# Stepwise changes to a nanobody modelled against a DUF4242 domain-containing protein

Target, the DUF4242 domain-containing protein from Ramlibacter algicola: MPRFVIERDIPHLGQWTPTDLQAASRTSCGVLQAMGPQVQWVHSYVTGDKMYCVYQAADEELVREHARRGGFPANAVNRILSVIDPTTAETQPA

Starting binder, a nanobody (VHH) of 118 residues: QVQLQESGGGLVQPGGSLRLSCIASGRTDSIVQMGWFRQVPGKERTFVSGILLRIELTYYVNSVKGRFTISRDRAKNTVYLQMNSLKPEDTAVYYCAAEVFEDSLPYWGQGTQVTVSS

Folding the sequences together gives this model.
């Protein structure tokens, strides 16, 4: 199932309380429960003014529909083509 | 498209109160979040308060917590900023902003002047 990174511009996000984050998370989970298994939340990164969310979904439109139903911004949605890390720099002998 | 019109600014003494209003028109059913920013001459526009409209989650810059309250009237497509215990450092032009789902840039009002002085 494809994965997507969603950028959400939320001013002052980094100063949201744990209660605020819980309320937003509960809303997201409620929408996901209604939409079924073709869209799944993996995790999100909370920064100062922008949230980066990782979702698995059958297509990009499901990600946008989840955002629409939940009332969350979806300023950019990008399909994840690959993931690299320090082990990517390692070459195996033939 | 969305149009925003602010009102309610003015001159007030320290310790006083003002209520700003922002009326939205156009594609108002597509607005995801609204907020207030302010700008002092010679400086960049800074965040004051915001609201995620669907869940009515409100949030504030620390310097205004306990003094300012953002709220909305869904029937009038209006967002308010109740500003209490005003200080001279609250003097600025206050701008309403709205973010529409799937639009790349926010919409801005023209601003309303708030002046807090003796």
């Amino acid at each position: 199932m494809p994965r997507f990174v969603i950028e959400r511009d939320i001013p002052h996000l980094g100063q949201w309380t744990p209660t605020d984050l819980q309320a937003a998370s509960r809303t997201s989970c409620g929408v996901l429960q209604a939409m079924g298994p073709q869209v799944q939340w993996v995790h999100s990164y909370v920064t100062g003014d922008k949230m980066y969310c990782v979702y698995q979904a059958a297509d990009e439109e499901l990600v946008r529909e989840h955002a629409r139903r939940g009332g969350f911004p979806a300023n950019a949605v990008n399909r994840i083509l690959s993931v690299i890390d320090p082990t990517t720099a390692e070459t195996q002998p033939a | 498209q969305v149009q925003l019109q602010e009102s309610g600014g003015g001159l007030v003494q320290p310790g006083g109160s003002l209520r700003l209003s922002c009326i939205a028109s156009g594609r108002t059913d597509s607005i995801v979040q609204m907020g207030w920013f302010r700008q002092v001459p010679g400086k960049e526009r800074t965040f004051v308060s915001g609201i995620l409209l669907r869940i009515e989650l409100t949030y504030y810059v620390n310097s205004v917590k306990g003094r300012f309250t953002i709220s909305r009237d869904r029937a009038k497509n209006t967002v308010y900023l109740q500003m209490n215990s005003l200080k001279p450092e609250d003097t600025a032009v206050y701008y309403c902003a709205a973010e529409v789902f799937e639009d790349s840039l926010p919409y801005w009002g023209q601003g309303t002047q708030v002046t807090v002085s003796s």

The target site comprised strand residues Asp9 and Asn75, loop residues Ile10 to His12, Trp16 and Gly71 to Ala74, and helical surfaces spanning Asp20 to Thr27 and Arg64 to Gly70. The binder engaged it through its three complementarity-determining regions (CDRs) and part of its framework. Every structure and binding outcome here came from prediction rather than measurement.

Numbering is sequential along each chain and follows no antibody scheme. Each step changed the best binder so far, the incumbent, and was judged against it.

## Step 1: Arg54 to Trp and Glu99 to Phe

For predicted binding, Arg54 to Trp in CDR2 with Glu99 to Phe in CDR3 was strongly detrimental. Arg54 had lain along target Arg69 to Gly71, hydrogen-bonding to the Arg69 backbone, while Glu99 had hydrogen-bonded to target Asn75 near the like-charged Asp9. The variant could not be placed reliably, so either aromatic replacement could have been responsible.

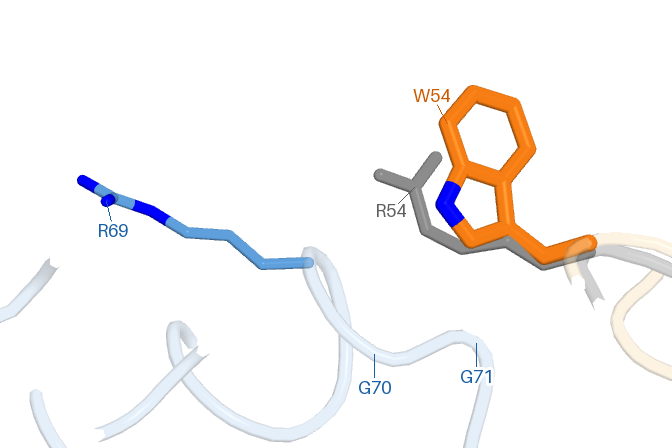
Arg54 to Trp beside target Arg69, Gly70 and Gly71, with the old side chain gray, the new one orange and target residues blue. Throughout, dashed lines are the polar contacts of just the one model drawn; some don't hold up in repeat predictions, and the text doesn't count them.

## Step 2: Leu57 to Asp

The computed effect of Leu57 to Asp on binding was highly unfavorable. This CDR2 leucine had rested against target Trp16 and Asp20, and no dependable complex emerged for the variant. A carboxylate would probably both cover the indole poorly and repel Asp20.

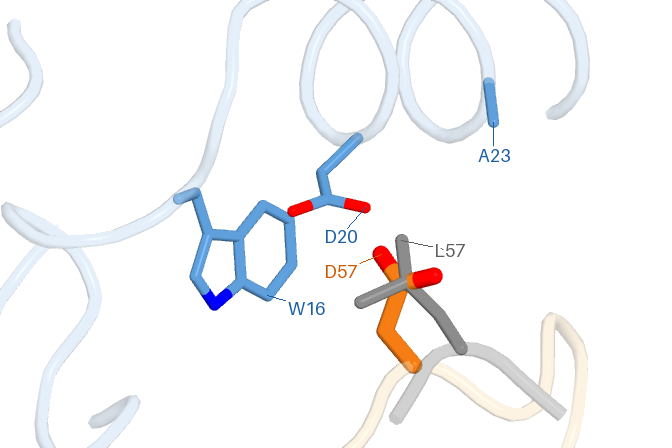
Leu57 to Asp, with target Trp16, Asp20 and Ala23.

## Step 3: Leu57 to Gly

Comparing Leu57 to Gly with the incumbent gave the incumbent a large predicted advantage. Glycine left no side chain to meet target Trp16 and Asp20, and the binding mode became uncertain. Since no charge was introduced, losing the leucine surface or loosening the loop apparently sufficed.

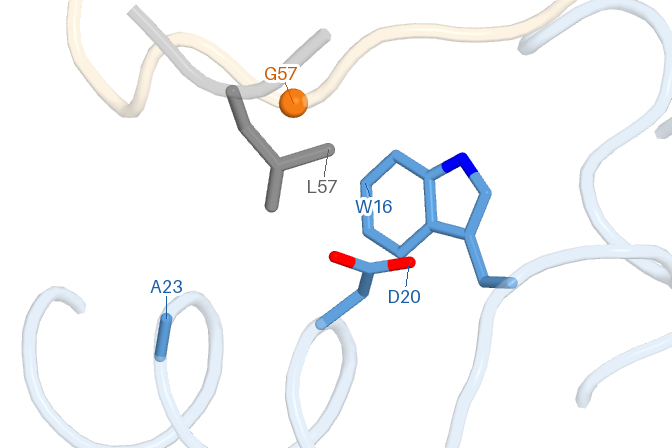
Leu57 to Gly, with target Trp16, Asp20 and Ala23.

## Step 4: Leu57 to Phe and Phe101 to Leu

In terms of modelled binding, Leu57 to Phe with Phe101 to Leu was very harmful. Leu57 had met target Trp16 and Asp20, and Phe101 in CDR3 had covered target Arg64, Ala67, Arg68 and Ala74. Both positions stayed hydrophobic, which suggested that shape also mattered, but no reliable geometry was available to locate the problem.

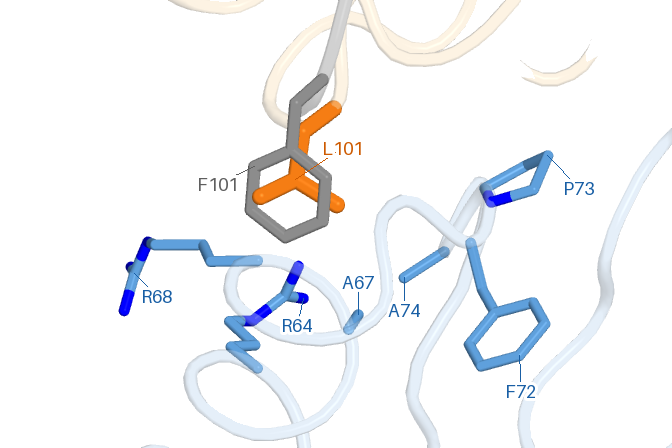
Phe101 to Leu among target Arg64, Ala67, Arg68 and Phe72 to Ala74.

## Step 5: Leu57 to Gln

Leu57 to Gln had an unfavorable effect on predicted binding. Glutamine still reached target Trp16 and Asp20, so the contacts alone did not explain the loss. Its polar amide was presumably a poorer partner for the indole than leucine's branched hydrocarbon.

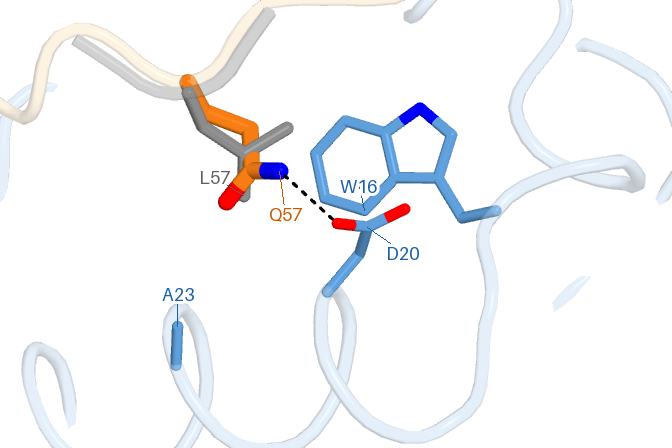
Leu57 to Gln, with target Trp16, Asp20 and Ala23.

## Step 6: Val32 to Ser

Between Val32 to Ser and the incumbent, computed binding favored the incumbent. Val32 in CDR1 had touched target Phe72 and Pro73, whereas serine kept only Pro73, and binder Phe101 also lost contact with target Arg64. A small hydroxyl side chain seemed ill suited to this nonpolar patch.

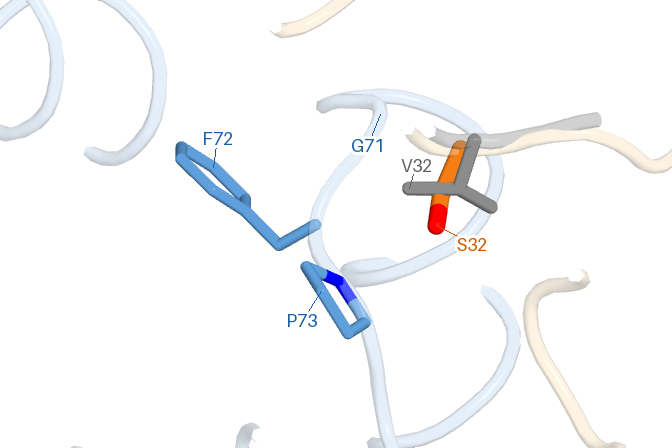
Val32 to Ser beside target Gly71, Phe72 and Pro73.

## Step 7: Gln33 to Val and Arg54 to Gln

As far as predicted binding went, Gln33 to Val in CDR1 with Arg54 to Gln was detrimental. Val33 met target Pro73 but gave up the hydrogen bond to the target Asp9 backbone. Gln54 kept the bond to the target Arg69 backbone while lying against Gly71 alone.

Binder Leu52 and Tyr59 gained contacts with target Phe72 and Pro11, respectively, but binder Val61 left target His12 and binder Glu102 lost its salt bridge to target Arg68. The losses apparently outweighed the gains, although neither change was isolated.

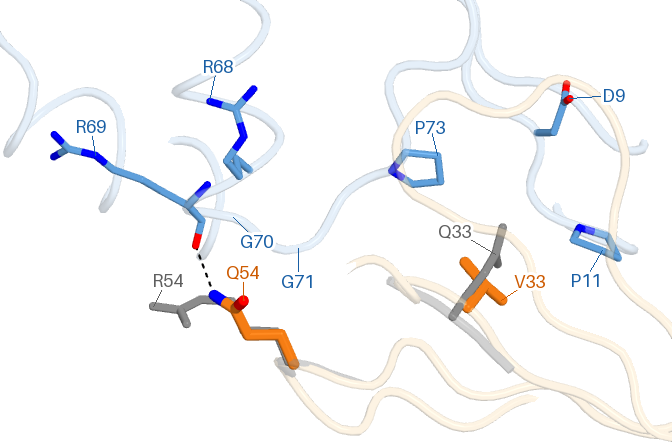
Arg54 to Gln and Gln33 to Val, with target Asp9, Pro11, Arg68 to Gly71 and Pro73.

## Step 8: Leu52 to Phe and Glu99 to Asp

The modelled effect of Leu52 to Phe with Glu99 to Asp on binding was strongly detrimental. In CDR2, Phe52 kept leucine's contact with target Trp16 and added Ile10 and Pro73, and binder Glu102 gained a salt bridge to target Arg64. The shorter Asp99 only grazed target Asp9 and lost the bond to Asn75. That loss, or crowding by the new ring, may have outweighed the added contacts.

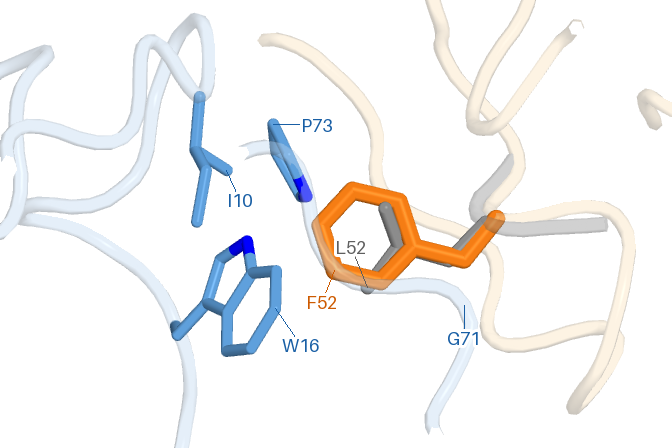
Leu52 to Phe among target Ile10, Trp16, Gly71 and Pro73.

## Step 9: Ser30 to Asp and Phe101 to Val

Set against the incumbent, Ser30 to Asp with Phe101 to Val held the advantage in predicted binding. Position 30 in CDR1 made no persistent target contact in either form. Val101 stayed against target Ala67 and Arg68, left Arg64, and formed a main-chain hydrogen bond with the Ala74 backbone.

Binder Glu102 now lay against target Arg64 and formed a salt bridge with it, and binder Val32 reached target Gly71. The smaller valine may have let CDR3 settle closer, although Asp30 could also have contributed. Both changes were carried forward.

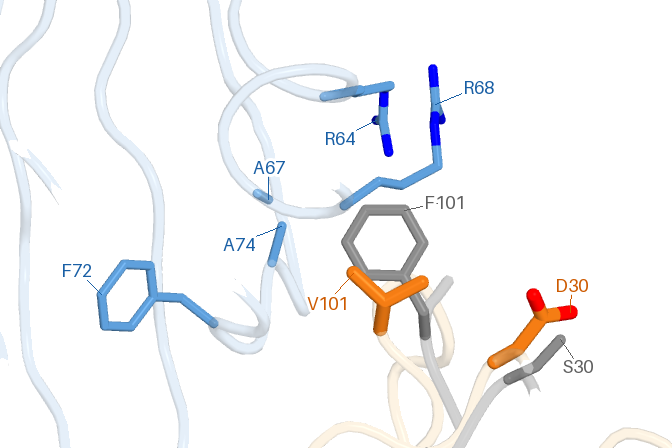
Phe101 to Val and Ser30 to Asp, with target Arg64, Ala67, Arg68, Phe72 and Ala74.

## Step 10: Leu57 to Arg

For expected binding, Leu57 to Arg was severely detrimental relative to the new incumbent. Leucine had still contacted target Trp16 and Asp20, but the variant had no trustworthy placement. Any attraction to Asp20 apparently failed to replace a compact nonpolar fit against Trp16.

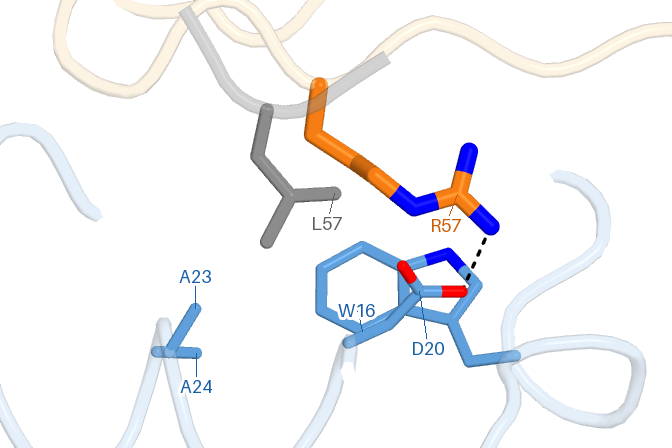
Leu57 to Arg, with target Trp16, Asp20, Ala23 and Ala24.

## Step 11: Gln33 to Glu and Leu52 to Tyr

The effect of Gln33 to Glu with Leu52 to Tyr on predicted binding was very unfavorable. Gln33 had hydrogen-bonded to the target Asp9 backbone and Leu52 had touched target Trp16; the new arrangement was uncertain. Glutamate would remove a donor and bring negative charge near Asp9, while tyrosine would add bulk, and either might have caused the decline.

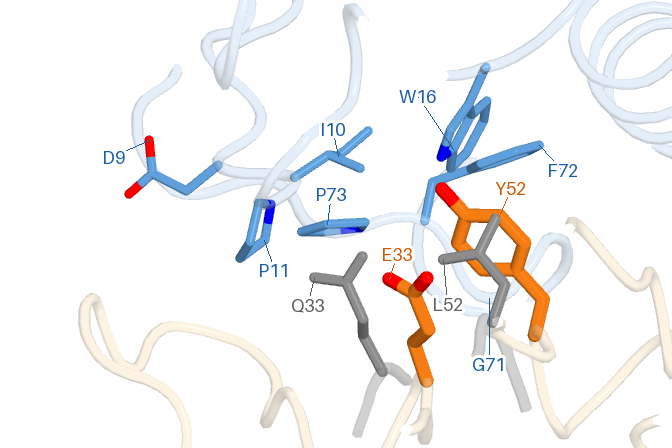
Leu52 to Tyr and Gln33 to Glu, with target Asp9 to Pro11, Trp16 and Gly71 to Pro73.

## Step 12: Ile55 to Tyr and Glu102 to Gly

Ile55 to Tyr with Glu102 to Gly fell far behind the incumbent in computed binding. Tyr55 in CDR2 retained target Thr27, added Ala24 and Phe72, and hydrogen-bonded to the Gly70 backbone. Gly102, however, forfeited the salt bridges to target Arg64 and Arg68 and scarcely reached Arg64.

Binder Phe37 also left target Pro11, and binder Arg54 no longer rested on target Arg69 and Gly70, although binder Tyr59 gained target Ile10 and Pro11. A displaced CDR2, a less anchored CDR3, or both could have explained the result.

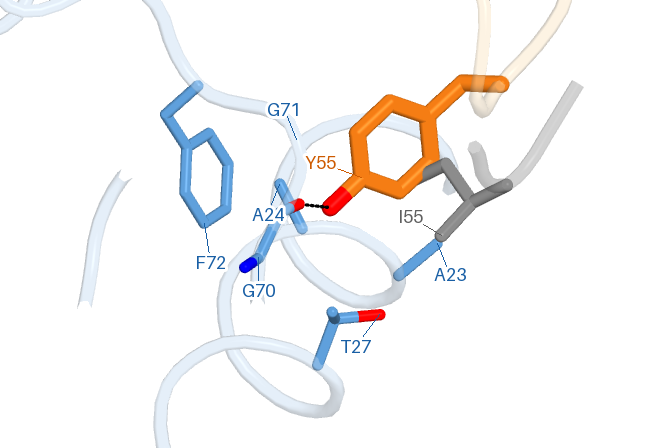
Ile55 to Tyr near target Ala23, Ala24, Thr27 and Gly70 to Phe72.

## Step 13: Arg54 to Tyr and Asp103 to Asn

With respect to modelled binding, Arg54 to Tyr with Asp103 to Asn was detrimental. Tyr54 remained against target Gly70 and Gly71 but lost Arg69, including the hydrogen bond. In CDR3, the backbone of residue 103 still bonded to target Asn75, while neighboring binder Glu102 lost its hold on target Arg64. Both changes removed a charge, and their contributions could not be separated.

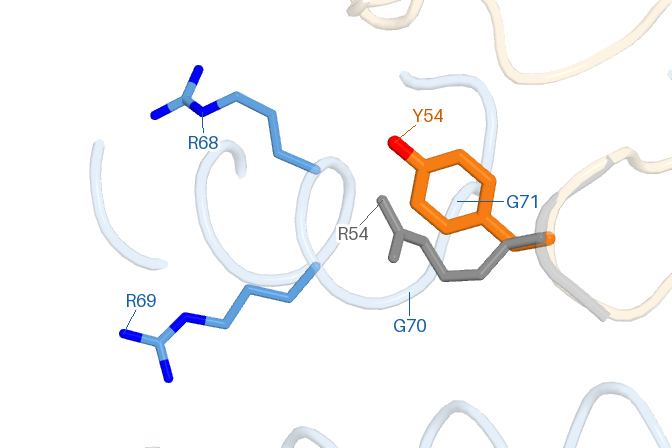
Arg54 to Tyr beside target Arg68 to Gly71.

## Step 14: Asp103 to Arg

The predicted effect of Asp103 to Arg on binding was unfavorable. The residue's backbone hydrogen bond to target Asn75 persisted, so the contacts offered no explanation. Longer-range repulsion from the target's arginines was one possibility.

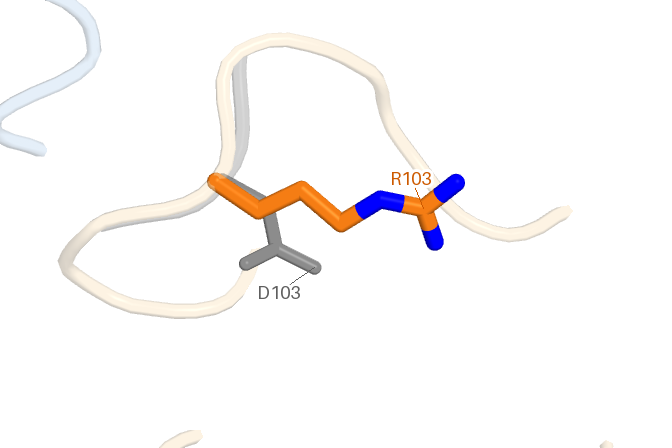
Asp103 to Arg, with no target residue near enough to be drawn.

## Step 15: Val32 to Tyr and Glu99 to Leu

Against Val32 to Tyr with Glu99 to Leu, the incumbent had a wide lead in predicted binding. Val32 had fitted against target Gly71 to Pro73, and Glu99 had bonded to target Asn75 near Asp9. No convincing complex was obtained. Tyrosine may have been too large for the loop surface, or leucine unsuited to its polar neighbors.

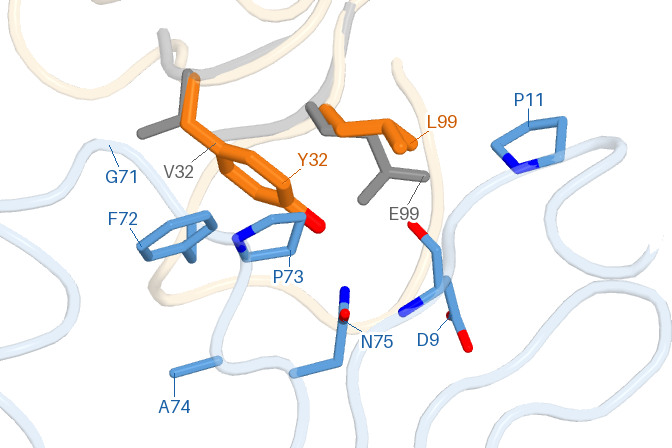
Val32 to Tyr and Glu99 to Leu, laid onto the earlier design's pose, with target Asp9, Pro11 and Gly71 to Asn75.

## Step 16: Arg54 to Lys and Glu102 to Tyr

For computed binding, Arg54 to Lys with Glu102 to Tyr was beneficial. Lys54 preserved the positive charge, the bond to the target Arg69 backbone and contact with Arg69 and Gly71, though not Gly70. Tyr102 exchanged the salt bridges for a hydrogen bond to the target Arg64 backbone and lay against Arg64 and Ala74, while binder Val101 left target Arg68.

The salt bridges thus seemed replaceable by a side chain that engaged the helix in another way, although neither change was tested alone. Both were carried forward.

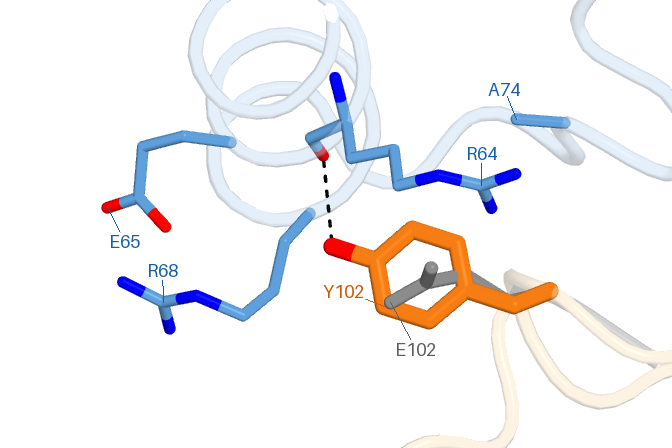
Glu102 to Tyr beside target Arg64, Glu65, Arg68 and Ala74.

## Step 17: Glu99 to Gln

The effect of Glu99 to Gln on predicted binding was favorable. In the incumbent, Glu99 sat near the like-charged target Asp9 and no longer bonded to Asn75. Gln99 hydrogen-bonded to target Asn75 and touched Pro73. The neutral amide probably relieved repulsion while keeping the same reach, and the change was retained.

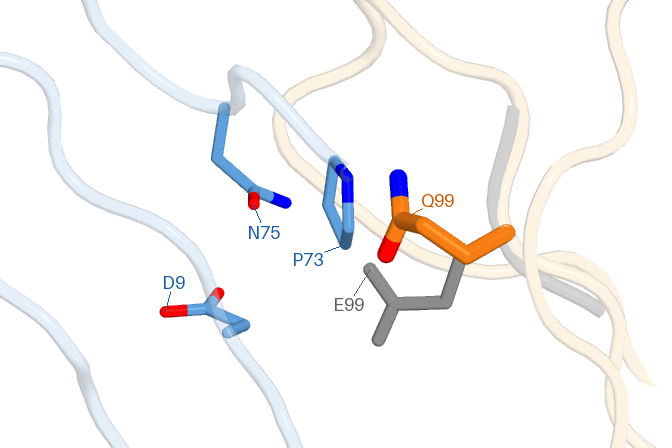
Glu99 to Gln, with target Asp9, Pro73 and Asn75.

## The final design

The best design carried Ser30 to Asp, Arg54 to Lys, Glu99 to Gln, Phe101 to Val and Glu102 to Tyr. It was predicted to bind far better than the starting nanobody, with a confidently modelled interface.

Final sequence: QVQLQESGGGLVQPGGSLRLSCIASGRTDDIVQMGWFRQVPGKERTFVSGILLKIELTYYVNSVKGRFTISRDRAKNTVYLQMNSLKPEDTAVYYCAAQVVYDSLPYWGQGTQVTVSS

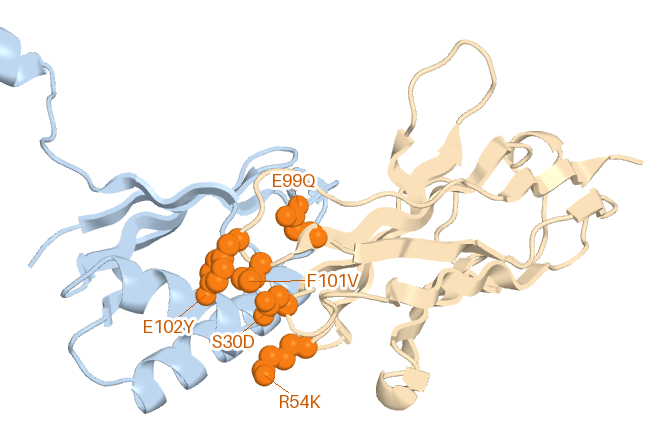
The final complex, with the target pale blue, the binder pale orange and side chains that differ from the start as orange spheres.

## What the predictions favored

The predictions favored aliphatic binder side chains on the target's nonpolar patches: Leu57 and Leu52 against Trp16, Val32 against Gly71 to Pro73, and Ile55 against Thr27. Evidence was strongest for Leu57, where acidic, basic, amide and glycine replacements each lost ground alone. Serine at 32 did too. Aromatics at these four positions appeared only in much poorer variants, always alongside another change.

Polar recognition favored binder Gln33 at the target Asp9 backbone, a long basic residue at 54 beside the target Arg69 backbone, and neutral Gln99 in place of an acid near target Asp9 and Asn75. The preferred CDR3 also combined compact Val101 with Tyr102, each introduced as part of a pair, against the target's Arg64 helix, and its main chain bonded to target Ala74 and Asn75. Binder Phe37, Phe47 and Tyr59 to Val61 covered target Pro11, His12 and Trp16 but were never varied.

The predictions argued against arginine at binder position 103 and against adding bulk merely to gain contacts. Close nonpolar fit and hydrogen bonds to the target backbone appeared to be the better guides.